User: The target is an SSI family serine proteinase inhibitor from Allokutzneria.

Target: MLRNRLPGLVLTVGAVVFSLTPTPAVAETATGAPSVLALSVADEREGTPARRVTLTCDPTGGNHPFAGPACLQLAKVEGNFTRLNVGLDPHCTKEYAPRTVTAHGFWRGTRITHRATYANGCLAEARTDAVFRF

Starting nanobody: EVQLQASGGGFVQPGGSLRLSCAASGATSGAYITGWFRQAPGKEREFVSAITWDGRTRHYYADSVKGRFTISRDNSKNTVYLQMNSLRAEDTATYYCAWYVESSSGPFEEYWGQGTQVTVSS

This is the structural model for those sequences.
Amino acid sequence: MLRNRLPGLVLTVGAVVFSLTPTPAVAETATGAPSVLALSVADEREGTPARRVTLTCDPTGGNHPFAGPACLQLAKVEGNFTRLNVGLDPHCTKEYAPRTVTAHGFWRGTRITHRATYANGCLAEARTDAVFRF
Amino acid sequence: EVQLQASGGGFVQPGGSLRLSCAASGATSGAYITGWFRQAPGKEREFVSAITWDGRTRHYYADSVKGRFTISRDNSKNTVYLQMNSLRAEDTATYYCAWYVESSSGPFEEYWGQGTQVTVSS
């Protein structure tokens, strides 16, 4: 019987190292900072001025007409605007009337810079819920 | 285009005070959000304080500076101030001001000043 002298060495070392990498992403460091955001919505082909609001969270405020719901929806995605309503399958027309949304400021002390363009307003509202409804 | 000049940094003993200024030049139709951030070597830039205006003035502070720092704005001078009292070694950082300004018809625009150094050392 030909046995390697180290049959047990191959198994344990590699697998353990990669699986124990910590995920400390959501430490308690951000809980003591407010969220203050400048939000805008522009209908690109309409030639109208962008609509603009401020939104604050913790405490909820600003001149956003749906500040409460907007703060809750952002909290669900930990302030990651790209994760708003991901996976929703809206029944929108294919009409091309592009709407661009922006967010600037900070979420629980972390700087936010976000820009997204949707093919039309139906898609923009479906993908962003209350956050860009103003 | 808006340009921001931050000033007022320096060296101070623990327990001392400094006043930072952030003056805006260029066309500003109104800033809804203005604030201060800081960055120590090897750390991420962190929020310090903000002042907002949309018909009412509101003031915001990171928990680490509440009761010690006061933000204010003088609209006639397009200047935001940060009064820093009871300074501690952990307040040592480069301080940056940021203005989030309405454009005439577009989205908010973000402007940053040059940093001003604050060093708190015994």
């Amino acid at each position: 019987m030909l046995r390697n002298r180290l049959p047990g060495l191959v198994l344990t070392v590699g697998a353990v190292v990669f699986s124990l990498t910590p995920t400390p992403a959501v430490a308690e460091t951000a809980t003591g900072a407010p969220s203050v955001l400048a939000l805008s919505v522009a209908d690109e082909r309409e030639g109208t001025p962008a609509r603009r609001v401020t939104l604050t969270c913790d405490p909820t405020g600003g001149n956003h007409p749906f500040a409460g719901p907007a703060c809750l929806q952002l909290a669900k995605v930990e302030g990651n605007f790209t994760r708003l309503n991901v996976g929703l399958d809206p029944h929108c027309t294919k009409e091309y009337a592009p709407r661009t949304v922006t967010a600037h400021g900070f979420w629980r002390g972390t700087r936010i810079t976000h820009r997204a363009t949707y093919a039309n307003g139906c898609l923009a509202e479906a993908r962003t819920d209350a956050v860009f409804r103003f | 285009e808006v340009q921001l000049q931050a000033s007022g940094g320096g060296f101070v003993q623990p327990g001392g005070s400094l006043r930072l200024s952030c003056a805006a030049s260029g066309a500003t139709s109104g800033a809804y959000i203005t604030g201060w951030f800081r960055q120590a070597p090897g750390k991420e830039r962190e929020f310090v304080s903000a002042i907002t205006w949309d018909g009412r003035t509101r003031h915001y502070y990171a928990d680490s500076v509440k009761g010690r720092f006061t933000i204010s704005r003088d609209n006639s001078k397009n200047t935001v101030y940060l009064q820093m009292n009871s300074l501690r070694a952990e307040d040592t950082a480069t301080y940056y001001c940021a203005w989030y300004v309405e454009s005439s018809s577009g989205p908010f625009e973000e402007y940053w000043g040059q940093g001003t150094q604050v060093t708190v050392s015994s």

Reply: All structures and outcomes here come from computational prediction, not from measurement.

User: The first step is Gly30→Ser in CDR1, where the glycine has no steady target contact. In what direction, if any, does binding move?

Reply: Sharply downward, the prediction says. Serine makes no steady contact either, so the contacts don't explain the drop.

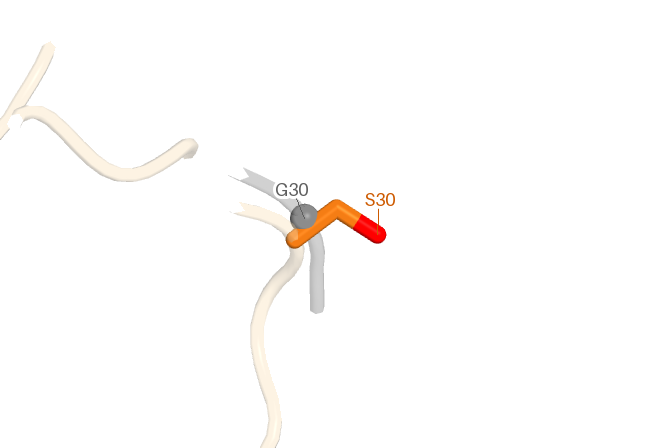
Gly30→Ser, with the old residue gray and the new one orange; target residues, otherwise blue, are too distant to appear. Only one of the repeated predictions is pictured each time, with dashes for its possible hydrogen bonds; the text follows the consensus of the predictions, so the two can differ.

User: In CDR3, Tyr100 rests against target His104 and Gly105, and Gly106's backbone hydrogen-bonds to target Arg52. Does Tyr100→His + Gly106→Ala favour binding or disfavour it?

Reply: It strongly disfavours predicted binding, and no reliable complex emerges. The smaller ring may cover less surface, or alanine may strain the loop.

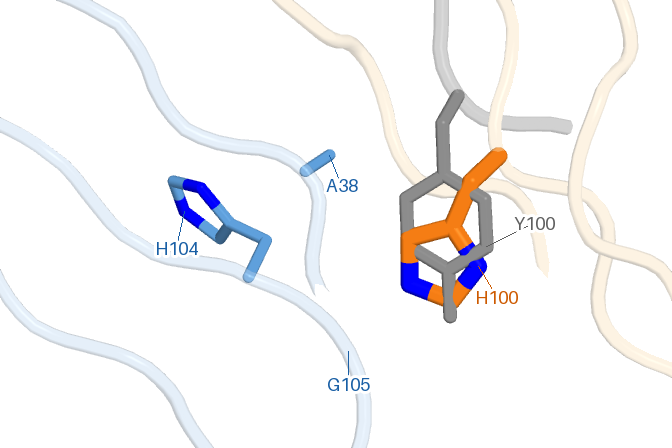
Tyr100→His beside target Ala38, His104 and Gly105.

User: The backbones of CDR3's Ser103 and Gly106 both hydrogen-bond to target Arg52. How does Ser103→Asp + Gly106→Tyr alter the interaction?

Reply: The modelled interaction is greatly diminished, leaving the binder's placement uncertain. Tyrosine may not fit where glycine does, though the aspartate could also be responsible.

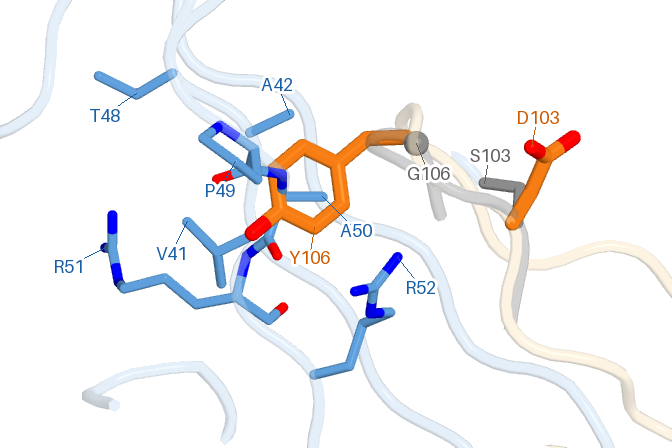
Ser103→Asp + Gly106→Tyr overlaid on the parent's pose, near target Pro49, Ala50 and Arg52.

User: Thr52 in CDR2 only grazes target Val36. Does Thr52→Ile enhance binding?

Reply: No, in this parent sequence it greatly reduces predicted binding. Isoleucine packs against target Val36, but binder Asp63 loses its backbone hydrogen bond to target Gly32, and binder Ser105 leaves target Pro49. The local gain may come at the expense of fit elsewhere.

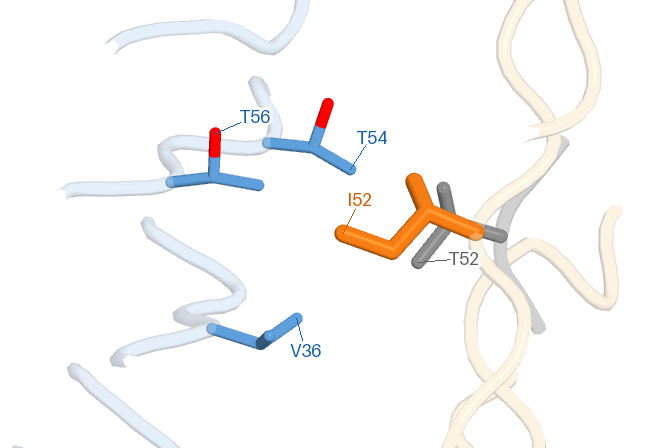
Thr52→Ile beside target Val36, Thr54 and Thr56.

User: In CDR3, Ser104 brushes target Arg52, Ser105 touches target Pro49 and shares a backbone hydrogen bond with target Ala50, and Glu110 salt-bridges target Arg111. Is Ser104→Asn + Ser105→Asn + Glu110→Val a downgrade?

Reply: Yes, a large predicted downgrade, with no dependable binding arrangement. Removing the salt bridge is a plausible cause, but the three mutations cannot be separated.

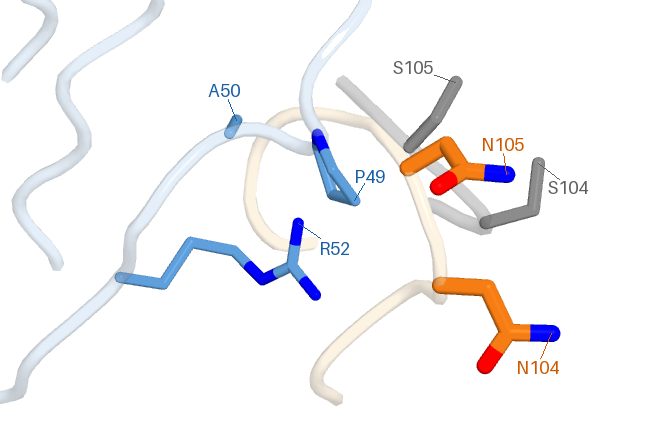
Ser104→Asn + Ser105→Asn near target Pro49, Ala50 and Arg52.

User: Trp53 in CDR2 has no stable target contact, while Pro107 in CDR3 lies against target Thr102. Is Trp53→Asn + Pro107→Ala worse at binding than the parent sequence?

Reply: No, it's predicted to be better, and it becomes the parent sequence. Binder Asn53 has no stable contact either, and Ala107 skims target Ser40, Ala50 and Arg52. Binder Tyr60 gains a hydrogen bond to target Thr56, while binder Ser103 loses its bond to target Arg52 and Ser105 its contact with target Pro49. Removing proline may let the loop resettle, although either mutation could account for the gain.

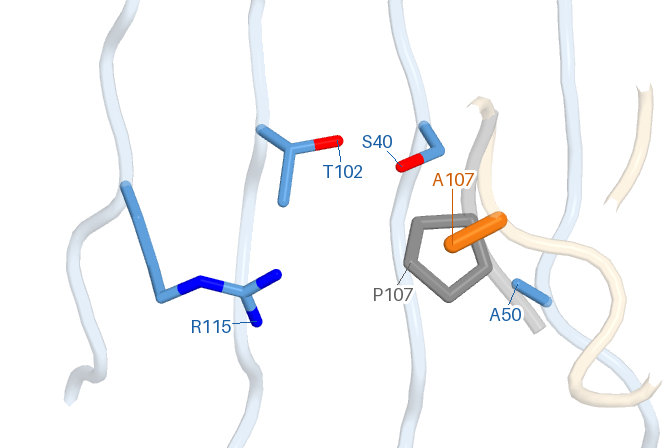
Pro107→Ala among target Ser40, Ala50, Thr102 and Arg115.

User: Asp54 in CDR2 hydrogen-bonds to target Thr54 and the backbone of target Asn63, and binder Gly106 still bonds to target Arg52. Which way does Asp54→Thr + Gly106→Phe move binding?

Reply: Far downward in the prediction, which finds no convincing complex. Threonine may fail to reproduce aspartate's bonds, and a ring replacing glycine may crowd the loop.

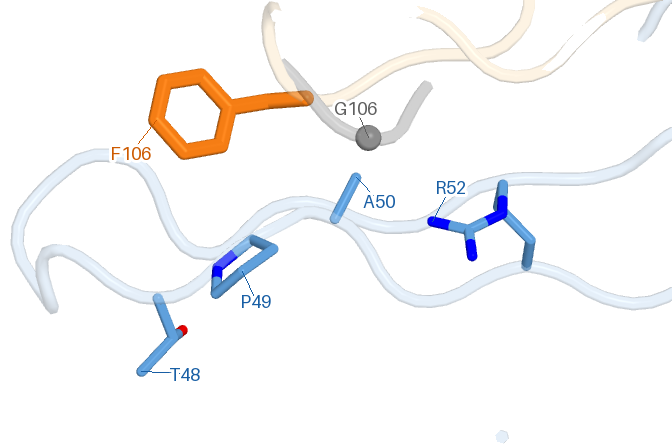
Gly106→Phe overlaid on the parent's pose, near target Thr48, Pro49, Ala50 and Arg52.

User: Ile33 in CDR1 contacts target Val36, Ala38 and Thr54, binder Asp54 bonds to target Thr54 and Asn63, and Glu102 in CDR3 salt-bridges target Arg52. Does Ile33→Thr + Asp54→Thr + Glu102→Arg favour binding or disfavour it?

Reply: It heavily disfavours computed binding, and the new contacts cannot be trusted. Possible causes include poorer hydrophobic packing, lost hydrogen bonds and a positive charge facing target Arg52.

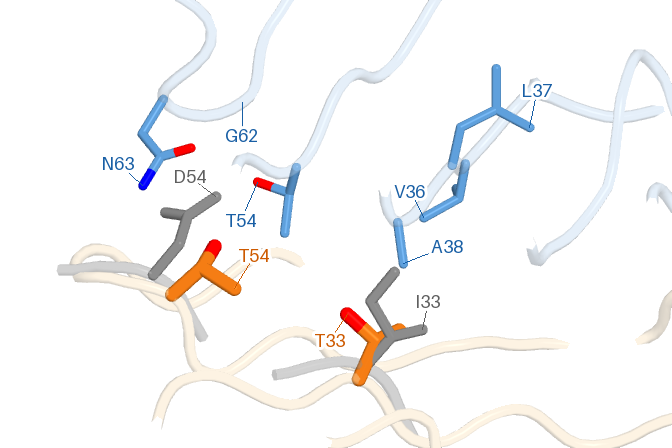
Ile33→Thr + Asp54→Thr overlaid on the parent's pose, near target Val36, Ala38, Thr54 and Asn63.

User: Binder Thr52 still only grazes target Val36. How does Thr52→Ile alter the interaction now that the parent sequence carries Asn53 and Ala107?

Reply: The predicted interaction is enhanced, and Ile52 joins the parent sequence. It packs against target Val36 and Thr54, and binder Tyr32 also reaches that threonine, though binder Tyr60 loses its contact with target Val36 and its bond to target Thr56. The same mutation thus has opposite effects in two backgrounds. Perhaps the changed neighbour or the altered CDR3 lets isoleucine settle onto the target's strands.

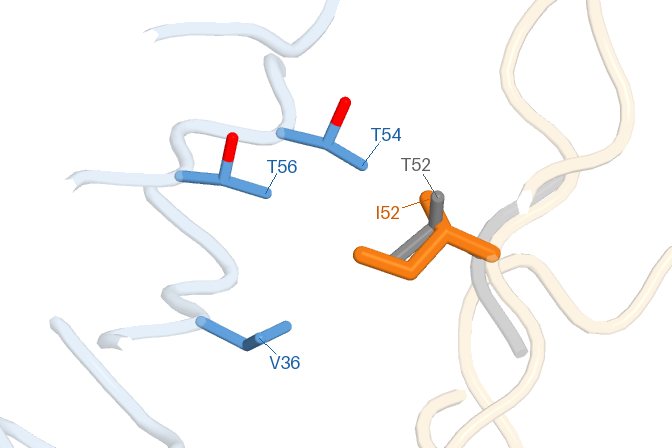
Thr52→Ile in the Asn53 and Ala107 background, beside target Val36, Thr54 and Thr56.

User: Ala50 in CDR2 now has no steady contact, while binder Glu110 touches target His104 and pairs with target Arg111. Does Ala50→Val + Glu110→Asp enhance binding?

Reply: No, expected binding falls steeply, and the binder has no clear placement. Aspartate keeps the charge but may be too short for the salt bridge, or valine may crowd its surroundings.

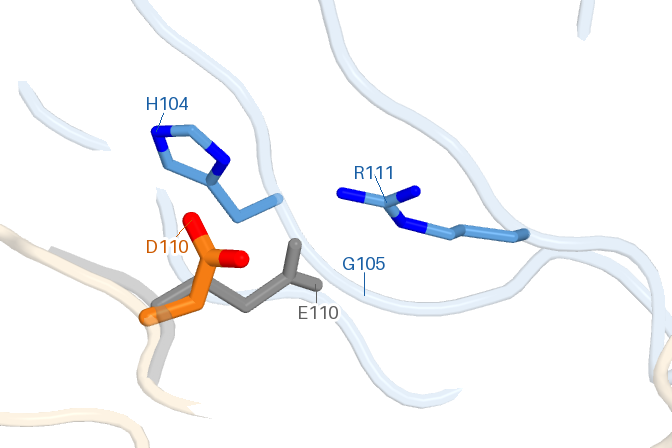
Glu110→Asp overlaid on the parent's pose, near target His104, Gly105 and Arg111.

User: Tyr32 in CDR1 touches target Thr54, Ile33 covers target Val36, Ala38 and Thr54, and Asp54 bonds to target Thr54 and Asn63. Should Tyr32→Glu + Ile33→Phe + Asp54→Glu be considered a downgrade?

Reply: Yes, a large one by prediction. Binder Glu32 makes no steady contact, and Phe33 spreads over target Val36, Leu37, Ala38, Gly105 and Phe106 but leaves Thr54. Binder Glu54 keeps the hydrogen bonds while packing against target Gly62. Lost packing around target Thr54 may outweigh phenylalanine's wider reach.

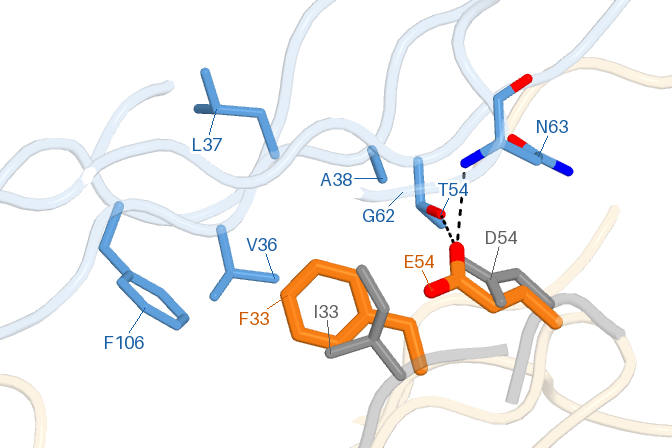
Ile33→Phe + Asp54→Glu near target Val36, Ala38, Thr54, Gly62, Asn63 and Phe106.

User: Binder Glu102 lies against target Arg52 and forms a salt bridge with it. Is Glu102→Ser worse at binding than the parent sequence?

Reply: Yes, it's predicted to be much worse. Serine still touches the arginine, but the salt bridge disappears, as does binder Phe108's backbone hydrogen bond to target Ser40. This single mutation suggests that the negative charge matters.

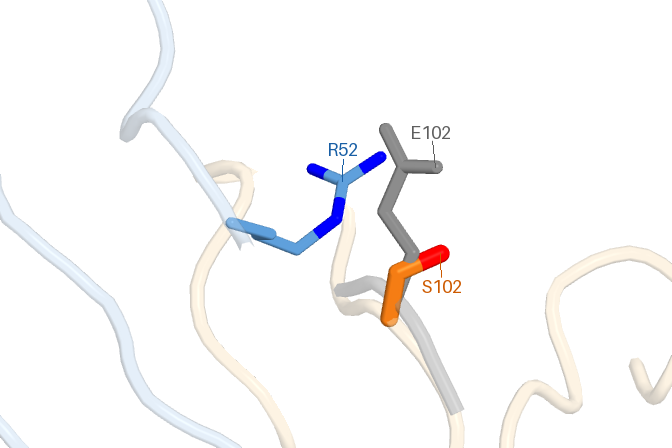
Glu102→Ser beside target Arg52.

User: Phe108 in CDR3 nestles against target Ala38, Leu39 and Arg52, with its backbone bonded to target Ser40. In what direction, if any, does Phe108→Trp move binding?

Reply: Predicted binding stays about level, so the parent sequence keeps phenylalanine. Tryptophan retains those contacts, reaches target Val53 and Thr54, and hydrogen-bonds to the backbones of target Leu39 and Val53. However, binder Tyr32 loses touch with target Thr54, which may offset the gains.

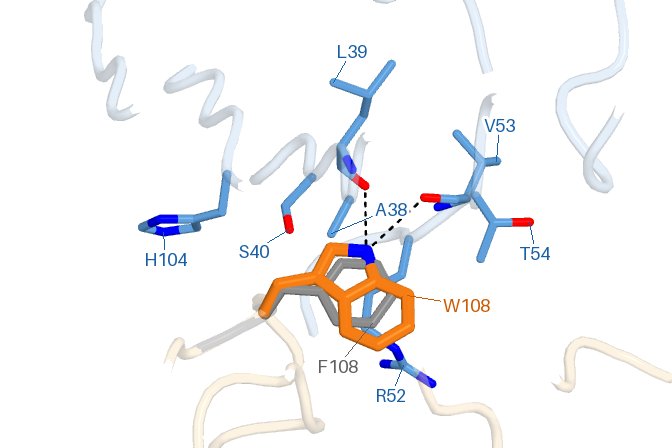
Phe108→Trp among target Ala38, Leu39, Ser40, Arg52, Val53 and Thr54.

User: Binder Ser105 shares a backbone hydrogen bond with target Ala50, and Phe108 sits against target Ala38, Leu39 and Arg52. Does Ser105→Val + Phe108→Leu favour binding or disfavour it?

Reply: It strongly disfavours modelled binding, with no reliable docked arrangement. Leucine may underfill the ring's space, or branched valine may distort the loop.

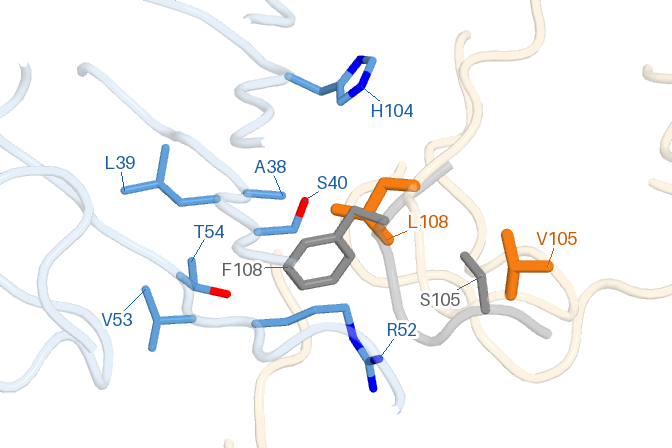
Ser105→Val + Phe108→Leu, shown with target Ala38, Leu39, Ser40 and Arg52.

User: Binder Tyr32 touches target Thr54, Ser103 has no steady contact, and Ala107 skims target Ser40, Ala50 and Arg52. How does Tyr32→Val + Ser103→Gly + Ala107→Leu alter the interaction?

Reply: The computed interaction is enhanced, and all three mutations are kept. Binder Val32 still touches target Thr54, Gly103 has no steady contact, and Leu107 packs against target Ser40, Ala42 and Thr102. Binder Ile33 regains target Leu37 and Phe108's backbone bonds to target His104, while the backbone bonds from binder Asp63 and Ser105 are lost. Leucine plausibly fills space that alanine leaves open, but this step does not isolate it.

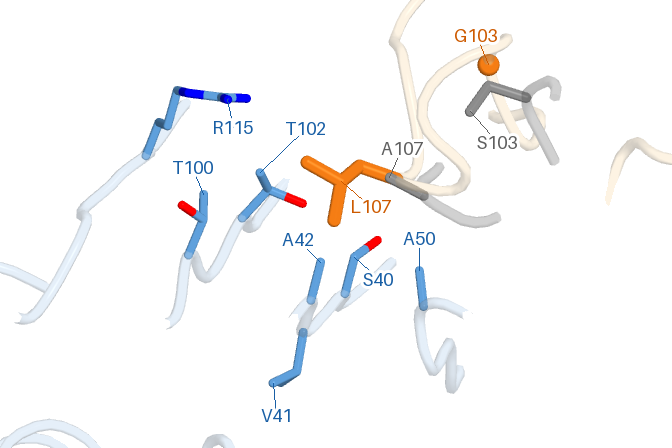
Ser103→Gly + Ala107→Leu, shown with target Ser40, Ala42, Ala50 and Thr102.

User: Which design is best overall, and what does this target want from a binder?

Reply: The best carries Tyr32→Val + Thr52→Ile + Trp53→Asn + Ser103→Gly + Pro107→Leu. It forms a confidently modelled complex and is predicted to bind far better than the start.

Final nanobody: EVQLQASGGGFVQPGGSLRLSCAASGATSGAVITGWFRQAPGKEREFVSAIINDGRTRHYYADSVKGRFTISRDNSKNTVYLQMNSLRAEDTATYYCAWYVEGSSGLFEEYWGQGTQVTVSS

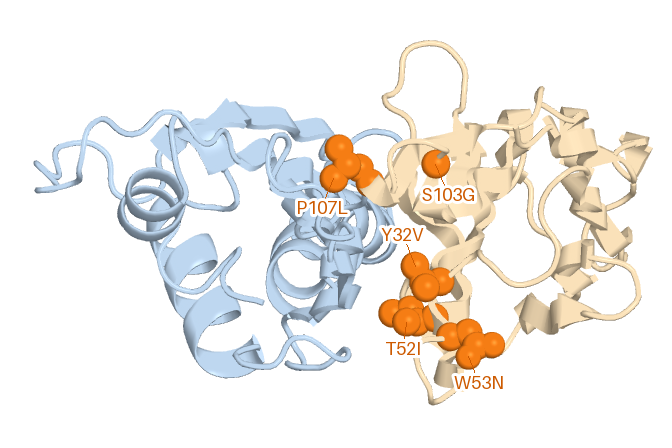
The final complex, with the target pale blue, the binder pale orange and the mutated side chains as orange spheres.

The predictions favour aliphatic side chains at binder positions 32, 33 and 52, covering the strand surface formed by target Val36 to Ala38 and Thr54, although Ile52 helps only in a suitable background. In CDR3, the best design places leucine at 107 against target Ser40, Ala42 and Thr102, and either phenylalanine or tryptophan serves at 108. Other binder aromatics extend the interface: Tyr100 on target His104, Phe37 and Trp112 on target Phe106, and Phe47 and Tyr60 on target Pro34.

Around this packing, the predictions favour acidic binder residues: most clearly Glu102 opposite target Arg52, and probably Glu110 opposite target Arg111 and Asp54 beside target Thr54 and Asn63.

They argue against removing the charge at binder position 102 or putting serine at 30. Replacing binder Gly106, Asp54 or Glu110, or shrinking Phe108, also fares poorly, though that evidence comes only from combined mutations. Extra contacts alone do not guarantee better predicted binding.